The starting design was a 66-residue minibinder, two helices joined by a loop, that lay against a mostly helical surface of its target, a metal/formaldehyde-sensitive transcriptional repressor from Pseudomonadota. All structures and outcomes described here came from computation, and none was measured.

Target sequence: MTHTIREKQKLINRVRRIRGQLEGVERMLEEEKGCAEVMQVIAGVRGAVNGLMAEVIEDHILMHVADGALPQKERDEGAGELVDVVRAYMK

Starting binder sequence: SPEENAAIIRAIEREQEGYEAELYRLAERLYDGKGRFTNEAALAELMRTFRKLAAAQRRHQARMNQ

Predicted complex (target, then binder):
């Protein structure tokens, strides 16, 4: 089952915000803004992407791992995907 | 003050590093050695820790934009 329209829209809105920040970086580079100014925006984008990842991971857990009504095989696979993500991105 | 803001930023970064390390440790506890998900308590703690990490990232971003 897919996310509700509201839950999906929340994630998409975060993506749109990140896209706007990157468009700002593009403009700053075209205008030859200082390196420190550009790096500050890039650091903010990195933080925003990490926040998006955390929300996506939370939704994954709620839909695919934490629901005790799911067949055990599906919970096992969901937990495995979670472990793979954590090991790849959180060390 | 700038010094206070920088100190707050560094504290948030230390929090994030701690939460990431905790997530790595908790992921190892999810399974029973045969690849079956068994540890509901570790899962609950993972969820809480991801929420703390997300909140810390939001605070970090807000501080970096000042």
């Amino acid at each position: 089952m897919t996310h509700t329209i509201r839950e999906k829209q929340k994630l998409i809105n975060r993506v749109r915000r990140i896209r706007g920040q990157l468009e700002g970086v593009e403009r700053m580079l075209e205008e030859e803004k200082g390196c420190a100014e550009v790096m500050q925006v890039i650091a903010g984008v990195r933080g925003a992407v990490n926040g998006l990842m955390a929300e996506v991971i939370e939704d994954h857990i709620l839909m695919h791992v934490a629901d005790g009504a799911l067949p055990q095989k599906e919970r096992d696979e969901g937990a495995g995907e979670l472990v793979d993500v954590v090991r790849a991105y959180m060390k | 003050s700038p010094e206070e803001n920088a100190a707050i930023i560094r504290a948030i970064e230390r929090e994030q590093e701690g939460y990431e390390a905790e997530l790595y440790r908790l992921a190892e506890r999810l399974y029973d050695g045969k690849g079956r998900f068994t540890n509901e308590a570790a899962l609950a703690e993972l969820m809480r820790t991801f929420r703390k990490l997300a909140a810390a990232q939001r605070r970090h971003q807000a501080r970096m934009n000042q």

The binder's first helix placed Glu20, Tyr24 and Ala27 along the target's C-terminal stretch, from Val83 to Lys91. In the binder's loop, Tyr31 lay over target Ala79 and Gly80, while Phe37 sat among target Val65, Arg75 and Ala79. The second helix turned Leu43, Leu46, Met47 and Phe50 toward a nonpolar patch that included target Ile61 and Leu82. Salt bridges flanked this patch, joining binder Glu40 to target Arg75 and binder Arg51 to target Glu58. Each variant was built from the best design so far, the incumbent, and compared with it.

The first variant, Tyr24→Asp/Glu40→Asp, ranked about level with the starting design. Binder Tyr24 had rested against target Arg87 and Lys91, and the aspartate formed a salt bridge with Arg87 instead. Binder Asp40, though shorter than glutamate, still paired with target Arg75. Nearby packing shifted toward target Tyr89 and Met90 and away from Ile61 and Leu82, so gains and losses may have cancelled. Neither replacement was kept.

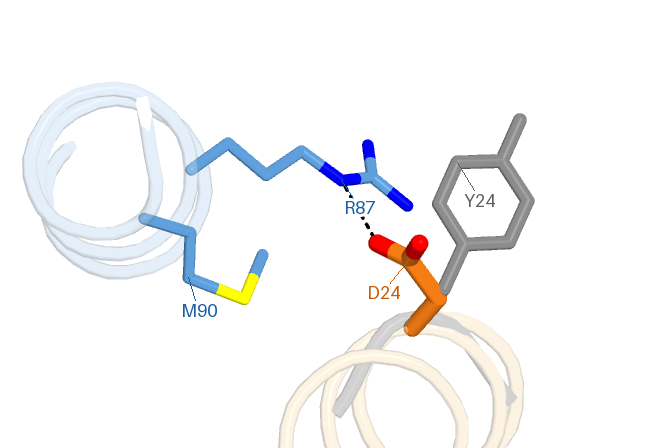
Tyr24→Asp near target Arg87 and Met90, with the old side chain in gray, the new one in orange and target residues in blue. The close-ups each come from a single predicted structure, whose polar contacts are dashed; the description keeps to bonds found in a majority of the models.

With Leu23→Tyr/Gln61→Leu, the modelled interface deteriorated. Leu23, on the first helix, had only grazed target Val86 and Met90, and Gln61, late in the second, had lain against target Gly44. The variant could not be placed reliably on the target, which left no new contacts to interpret and no way to divide the blame.

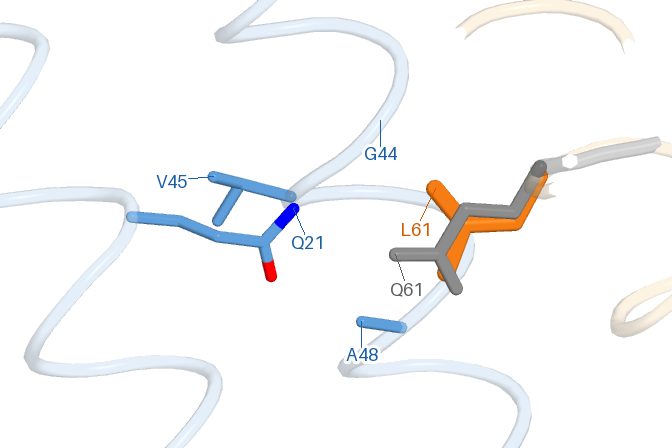
Gln61→Leu with target Gln21, Gly44, Val45 and Ala48.

Leu30→Phe/Gln61→Leu ranked worse than the incumbent. Binder Leu30, at the end of the first helix, had been in marginal contact with target Leu82 and Val83, and again the variant's position was uncertain. The shared loss of a polar glutamine was a reasonable suspect in these two variants, but it was never tested alone.

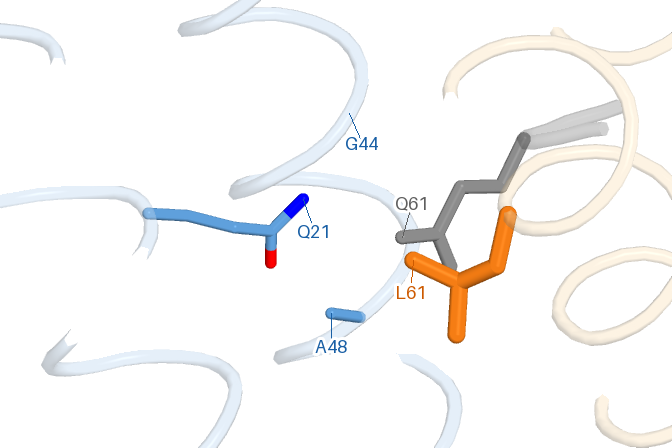
Gln61→Leu beside target Gln21, Gly44 and Ala48.

The single replacement Tyr24→Leu was predicted to be harmless, though it offered no advantage. Leucine stayed against target Arg87 and exchanged the contact with Lys91 for one with Val86. The aromatic ring and its hydroxyl thus appeared dispensable, and the starting design remained the incumbent.

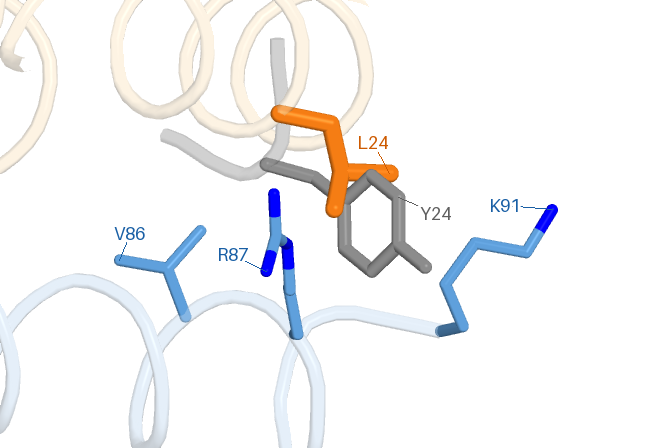
Tyr24→Leu alongside target Val86, Arg87 and Lys91.

Tyr24→Ile/Ala62→Glu left the ranking essentially unchanged and was not adopted. Isoleucine met the nonpolar target residues Val86 and Met90, where tyrosine had met the basic Arg87 and Lys91. Binder position 62, on the second helix, made no consistent contact as either alanine or glutamate. Position 24 seemed able to use either the charged or the nonpolar part of its surroundings.

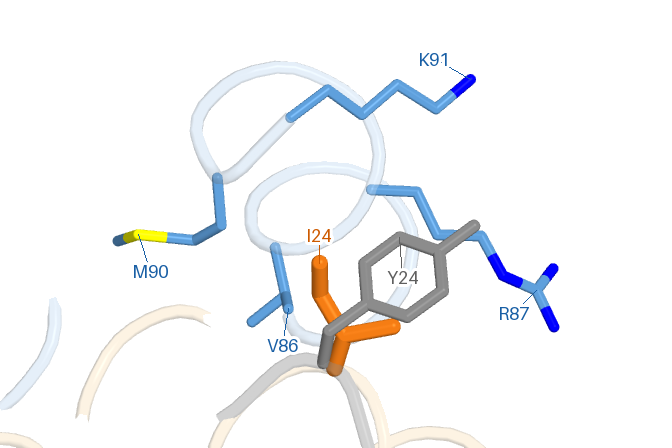
Tyr24→Ile with target Val86, Arg87, Met90 and Lys91.

In the loop, Phe37→Gln was predicted to be harmful. The phenylalanine had nestled against target Val65, Arg75 and Ala79 while its backbone hydrogen-bonded to target Gln72 and Asp76. No dependable arrangement of the complex emerged with glutamine. A flexible polar side chain probably could not replace a ring that covered nonpolar surface and may also have held the loop backbone in place.

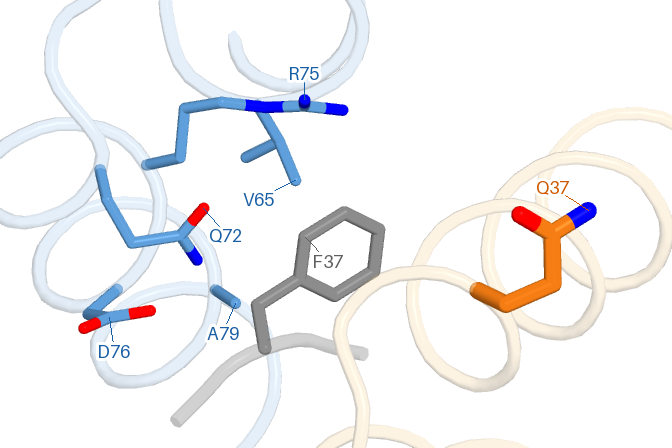
Phe37→Gln amid target Val65, Gln72, Arg75, Asp76 and Ala79.

Leu46→Phe improved the modelled interface. From the second helix, leucine had reached only target Leu82, whereas phenylalanine spanned Ile61, Leu82 and Val86. Binder Phe50 gave up its own contacts with target Ile61 and Leu82, and binder Leu23 settled against target Met90. The larger ring plausibly filled the hydrophobic space between the target's helices more completely. This variant became the incumbent.

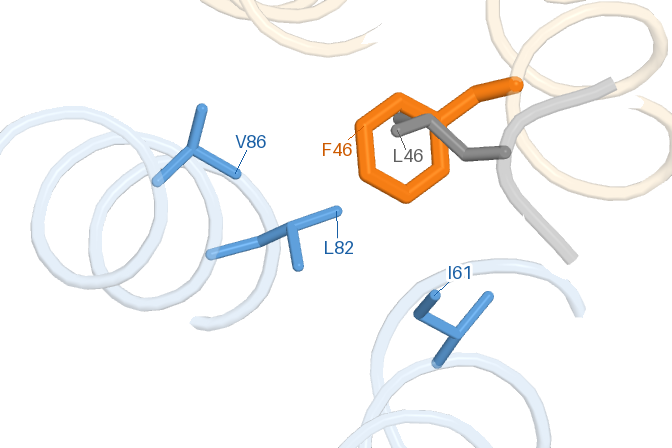
Leu46→Phe facing target Ile61, Leu82 and Val86.

Ala27→Phe/Phe46→Trp ranked far worse. In the incumbent, binder Ala27 and Phe46 both touched target Val86, so the two replacements added bulk to the same region. The variant had no well-defined position on the target. Overcrowding was a likely cause, although the tryptophan's share could not be separated from that of the new phenylalanine.

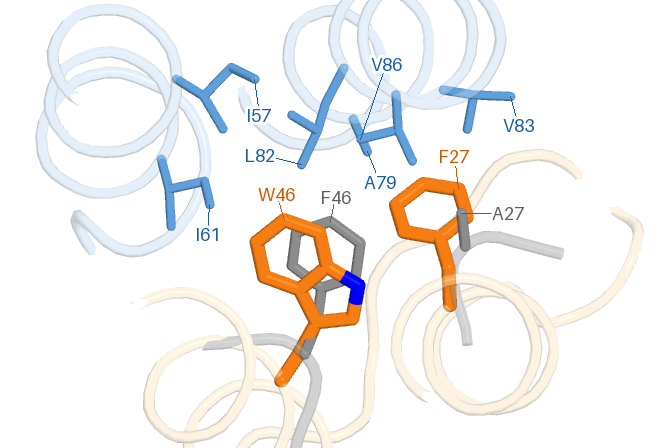
Ala27→Phe/Phe46→Trp with target Ile57, Ile61, Ala79, Leu82, Val83 and Val86.

After Phe37→Asp/Arg51→Lys, the modelled interface deteriorated sharply, and no trustworthy contacts could be read. Lysine retained the positive charge with which binder Arg51 had paired with target Glu58. Aspartate was the more drastic change, putting a small charged group where a ring had covered target Val65 and Ala79. Together with the earlier glutamine result, this pointed toward position 37, without clearing the lysine.

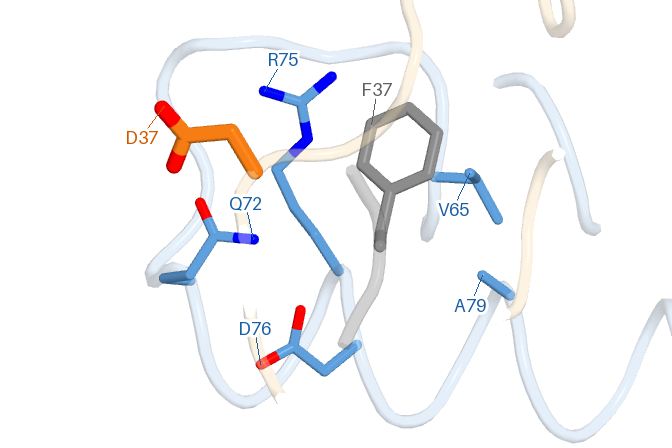
Phe37→Asp amid target Val65, Gln72, Arg75, Asp76 and Ala79.

Tyr24→Leu, now made in the design carrying Phe46, again ranked about the same as its parent. Leucine preserved the packing against target Val86 and Arg87 and lost that against Lys91, which suggested that reaching the target's last residue counted for little. The incumbent kept its tyrosine.

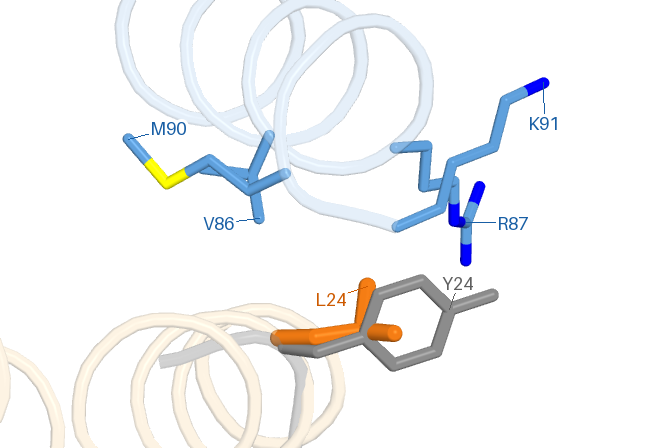
Tyr24→Leu near target Val86, Arg87, Met90 and Lys91.

The loop replacement Tyr31→Leu ranked far better and was carried forward. Tyrosine had covered target Ala79, Gly80 and Val83, while leucine in this model touched only Ala79, so the contacts alone did not explain the gain. One possibility was that a smaller aliphatic side chain let the loop sit more comfortably against the target helix, where alanine and glycine leave the backbone close to the surface.

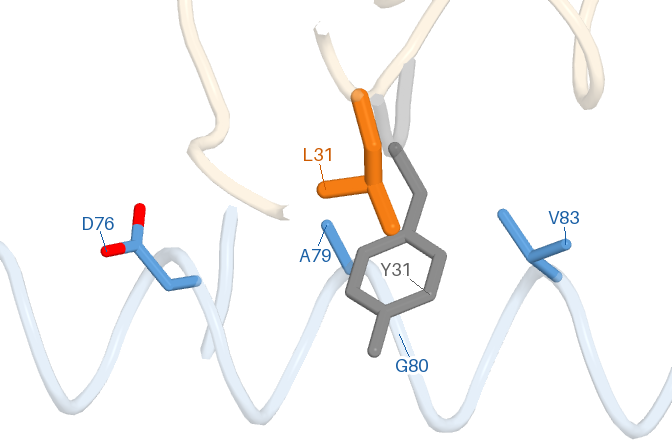
Tyr31→Leu over target Asp76, Ala79, Gly80 and Val83.

Ala27→Trp was predicted to be very harmful. The alanine's methyl group had fitted against target Val83 and Val86, and with tryptophan the binder found no convincing placement. This time position 27 had changed alone, which strengthened the inference that the first helix ran too close to the target to admit a large ring. An alanine at an interface does not always mark room to grow.

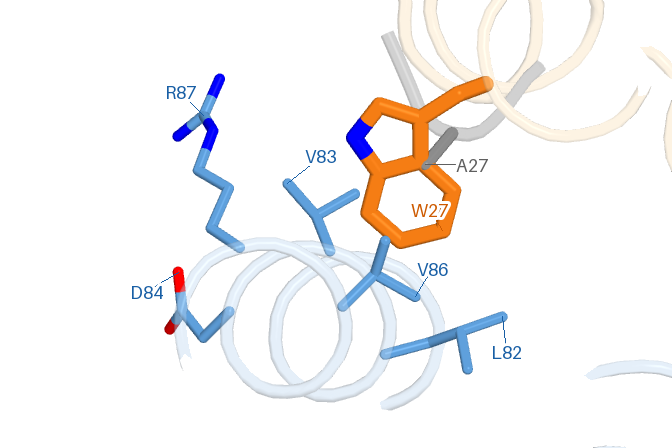
Ala27→Trp beside target Leu82, Val83, Asp84, Val86 and Arg87.

Met47→Arg, on the second helix, made no appreciable difference to the ranking. Methionine had touched target Ile61 and Leu62, and arginine retained Ile61. Its long aliphatic stem could presumably stand in for part of the methionine while the charged tip remained exposed. The replacement was not retained.

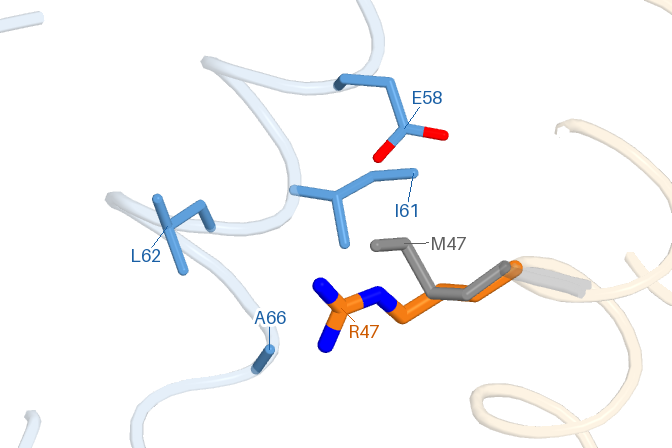
Met47→Arg with target Glu58, Ile61, Leu62 and Ala66.

One helical turn earlier, Leu43→Ile was predicted to be harmless but did not displace the incumbent. The side chain's contacts moved from target Val65 and Ala66 to Ile61 and Val65. The two isomers apparently covered this nonpolar surface about equally well, despite their different branching.

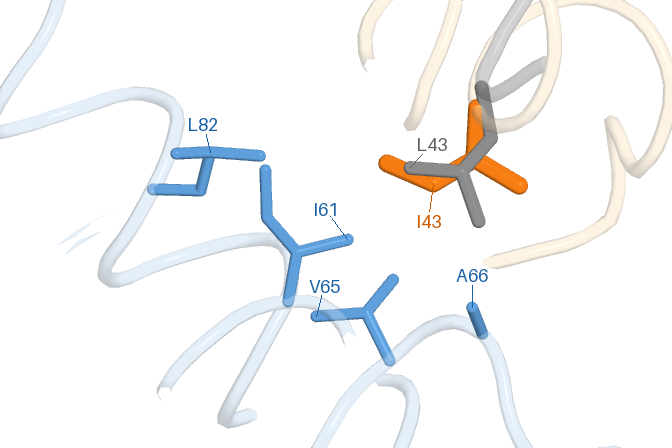
Leu43→Ile near target Ile61, Val65, Ala66 and Leu82.

With Leu23→Tyr on its own, the variant ranked far worse. Leucine had rested on target Met90. Tyrosine kept that contact, added target Val86 and hydrogen-bonded to the Met90 backbone, so the local changes did not account for the result. Elsewhere, binder Gln61 lost its packing and hydrogen bond with target Gly47, a hint that accommodating the ring had shifted the binder. Extra contacts at one residue were no guarantee of a better modelled interface.

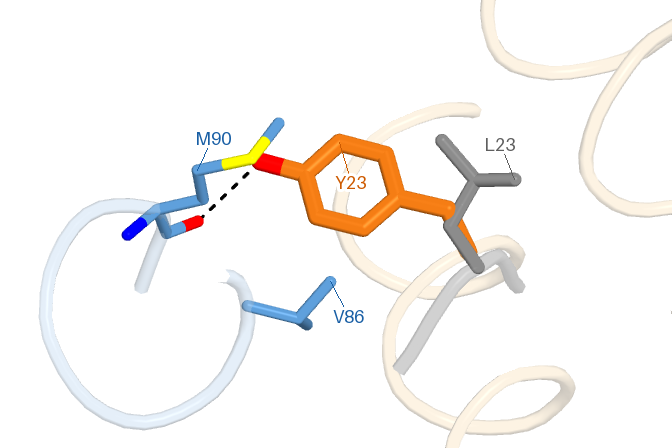
Leu23→Tyr next to target Val86 and Met90.

Phe50→Leu/Ala54→Lys, both on the second helix, was predicted to be helpful. Binder Phe50 had lain against target Ala54, Ile57 and Met90, and the leucine leaned on target Glu58 instead. At binder position 54, alanine had scarcely reached the target, whereas lysine formed salt bridges with target Glu55 and Glu58. Farther along, binder Gln57 gained a hydrogen bond to the backbone of target Asn50, and binder Met64 met target Ala43. A positive charge suited this acidic patch, but the smaller residue at position 50 may also have helped the helix settle, and neither was tested separately. Both passed into the new incumbent.

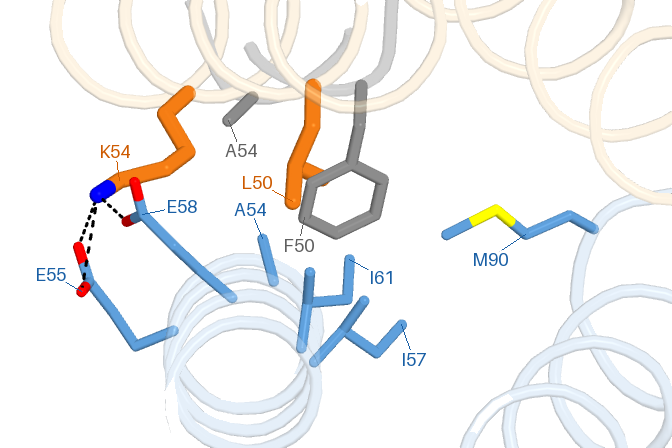
Binder Phe50→Leu/Ala54→Lys opposite target Ala54, Glu55, Ile57, Glu58, Ile61 and Met90.

Near the binder's C-terminus, Met64→Ile ranked on a par with the incumbent. Isoleucine maintained the contact with target Ala43, and its backbone gained a hydrogen bond to target Gln40. At the edge of an interface, where water competes for polar groups, such a bond may be worth little. Methionine stayed.

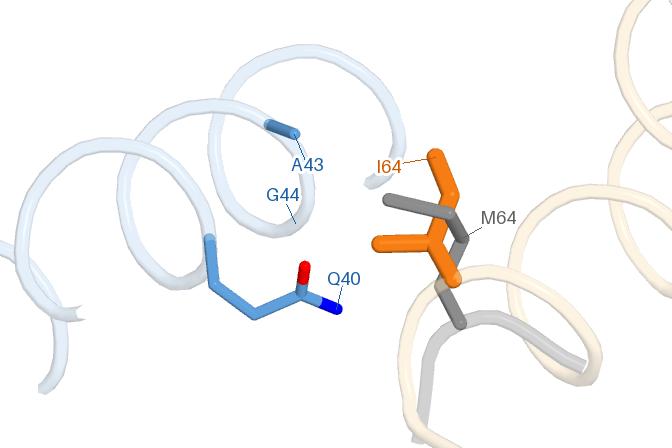
Met64→Ile beside target Gln40, Ala43 and Gly44.

Leu31→Trp caused the modelled interface to deteriorate. In the incumbent, this loop leucine touched target Ala79 and Val83. Tryptophan lay across target Asp76, Ala79 and Gly80 instead, and binder Arg36 lost its contact with target Asp76. Both aromatic residues seen at position 31 had now ranked below leucine, consistent with a shallow site better suited to a compact side chain.

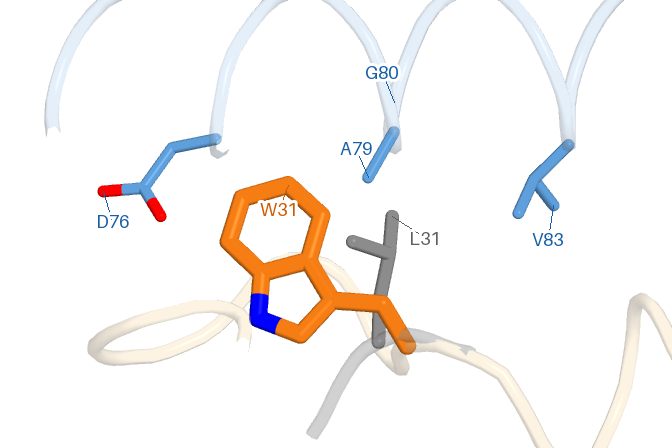
Leu31→Trp over target Asp76, Ala79, Gly80 and Val83.

The best design overall therefore carried Tyr31→Leu/Leu46→Phe/Phe50→Leu/Ala54→Lys. It ranked far better than the starting design, and its interface was predicted with confidence.

Final binder sequence: SPEENAAIIRAIEREQEGYEAELYRLAERLLDGKGRFTNEAALAEFMRTLRKLKAAQRRHQARMNQ

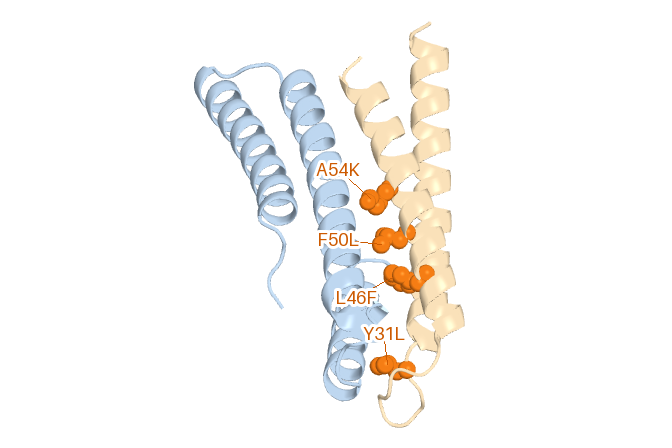
The whole final complex, with the target in pale blue, the binder in pale orange and the side chains that differ from the start as orange spheres.

Against this target, the predictions favored a hydrophobic core with carefully matched side-chain sizes. Binder position 46 did best with phenylalanine across target Ile61, Leu82 and Val86, and position 27 with a small alanine against target Val83 and Val86. The loop was best served by leucine at position 31 and by phenylalanine at position 37, both next to target Ala79. Around that core, the preferred design matched the target's charges, with binder Glu40 facing target Arg75, binder Arg51 facing target Glu58, and binder Lys54, introduced together with Leu50, bridging target Glu55 and Glu58.

Binder positions 24, 43, 47 and 64 tolerated the alternatives tried and appeared to offer the most freedom. The predictions disfavored large aromatic residues at binder positions 23, 27 and 31, and a polar residue in place of Phe37. Phenylalanine at 30, tryptophan at 46 and leucine at 61 also deserved caution, although each was seen only alongside another replacement. Overall, the models favored a binder that kept its rings at positions 37 and 46, stayed compact where it ran close to the target's C-terminal helix, and met the flanking charges with opposite ones.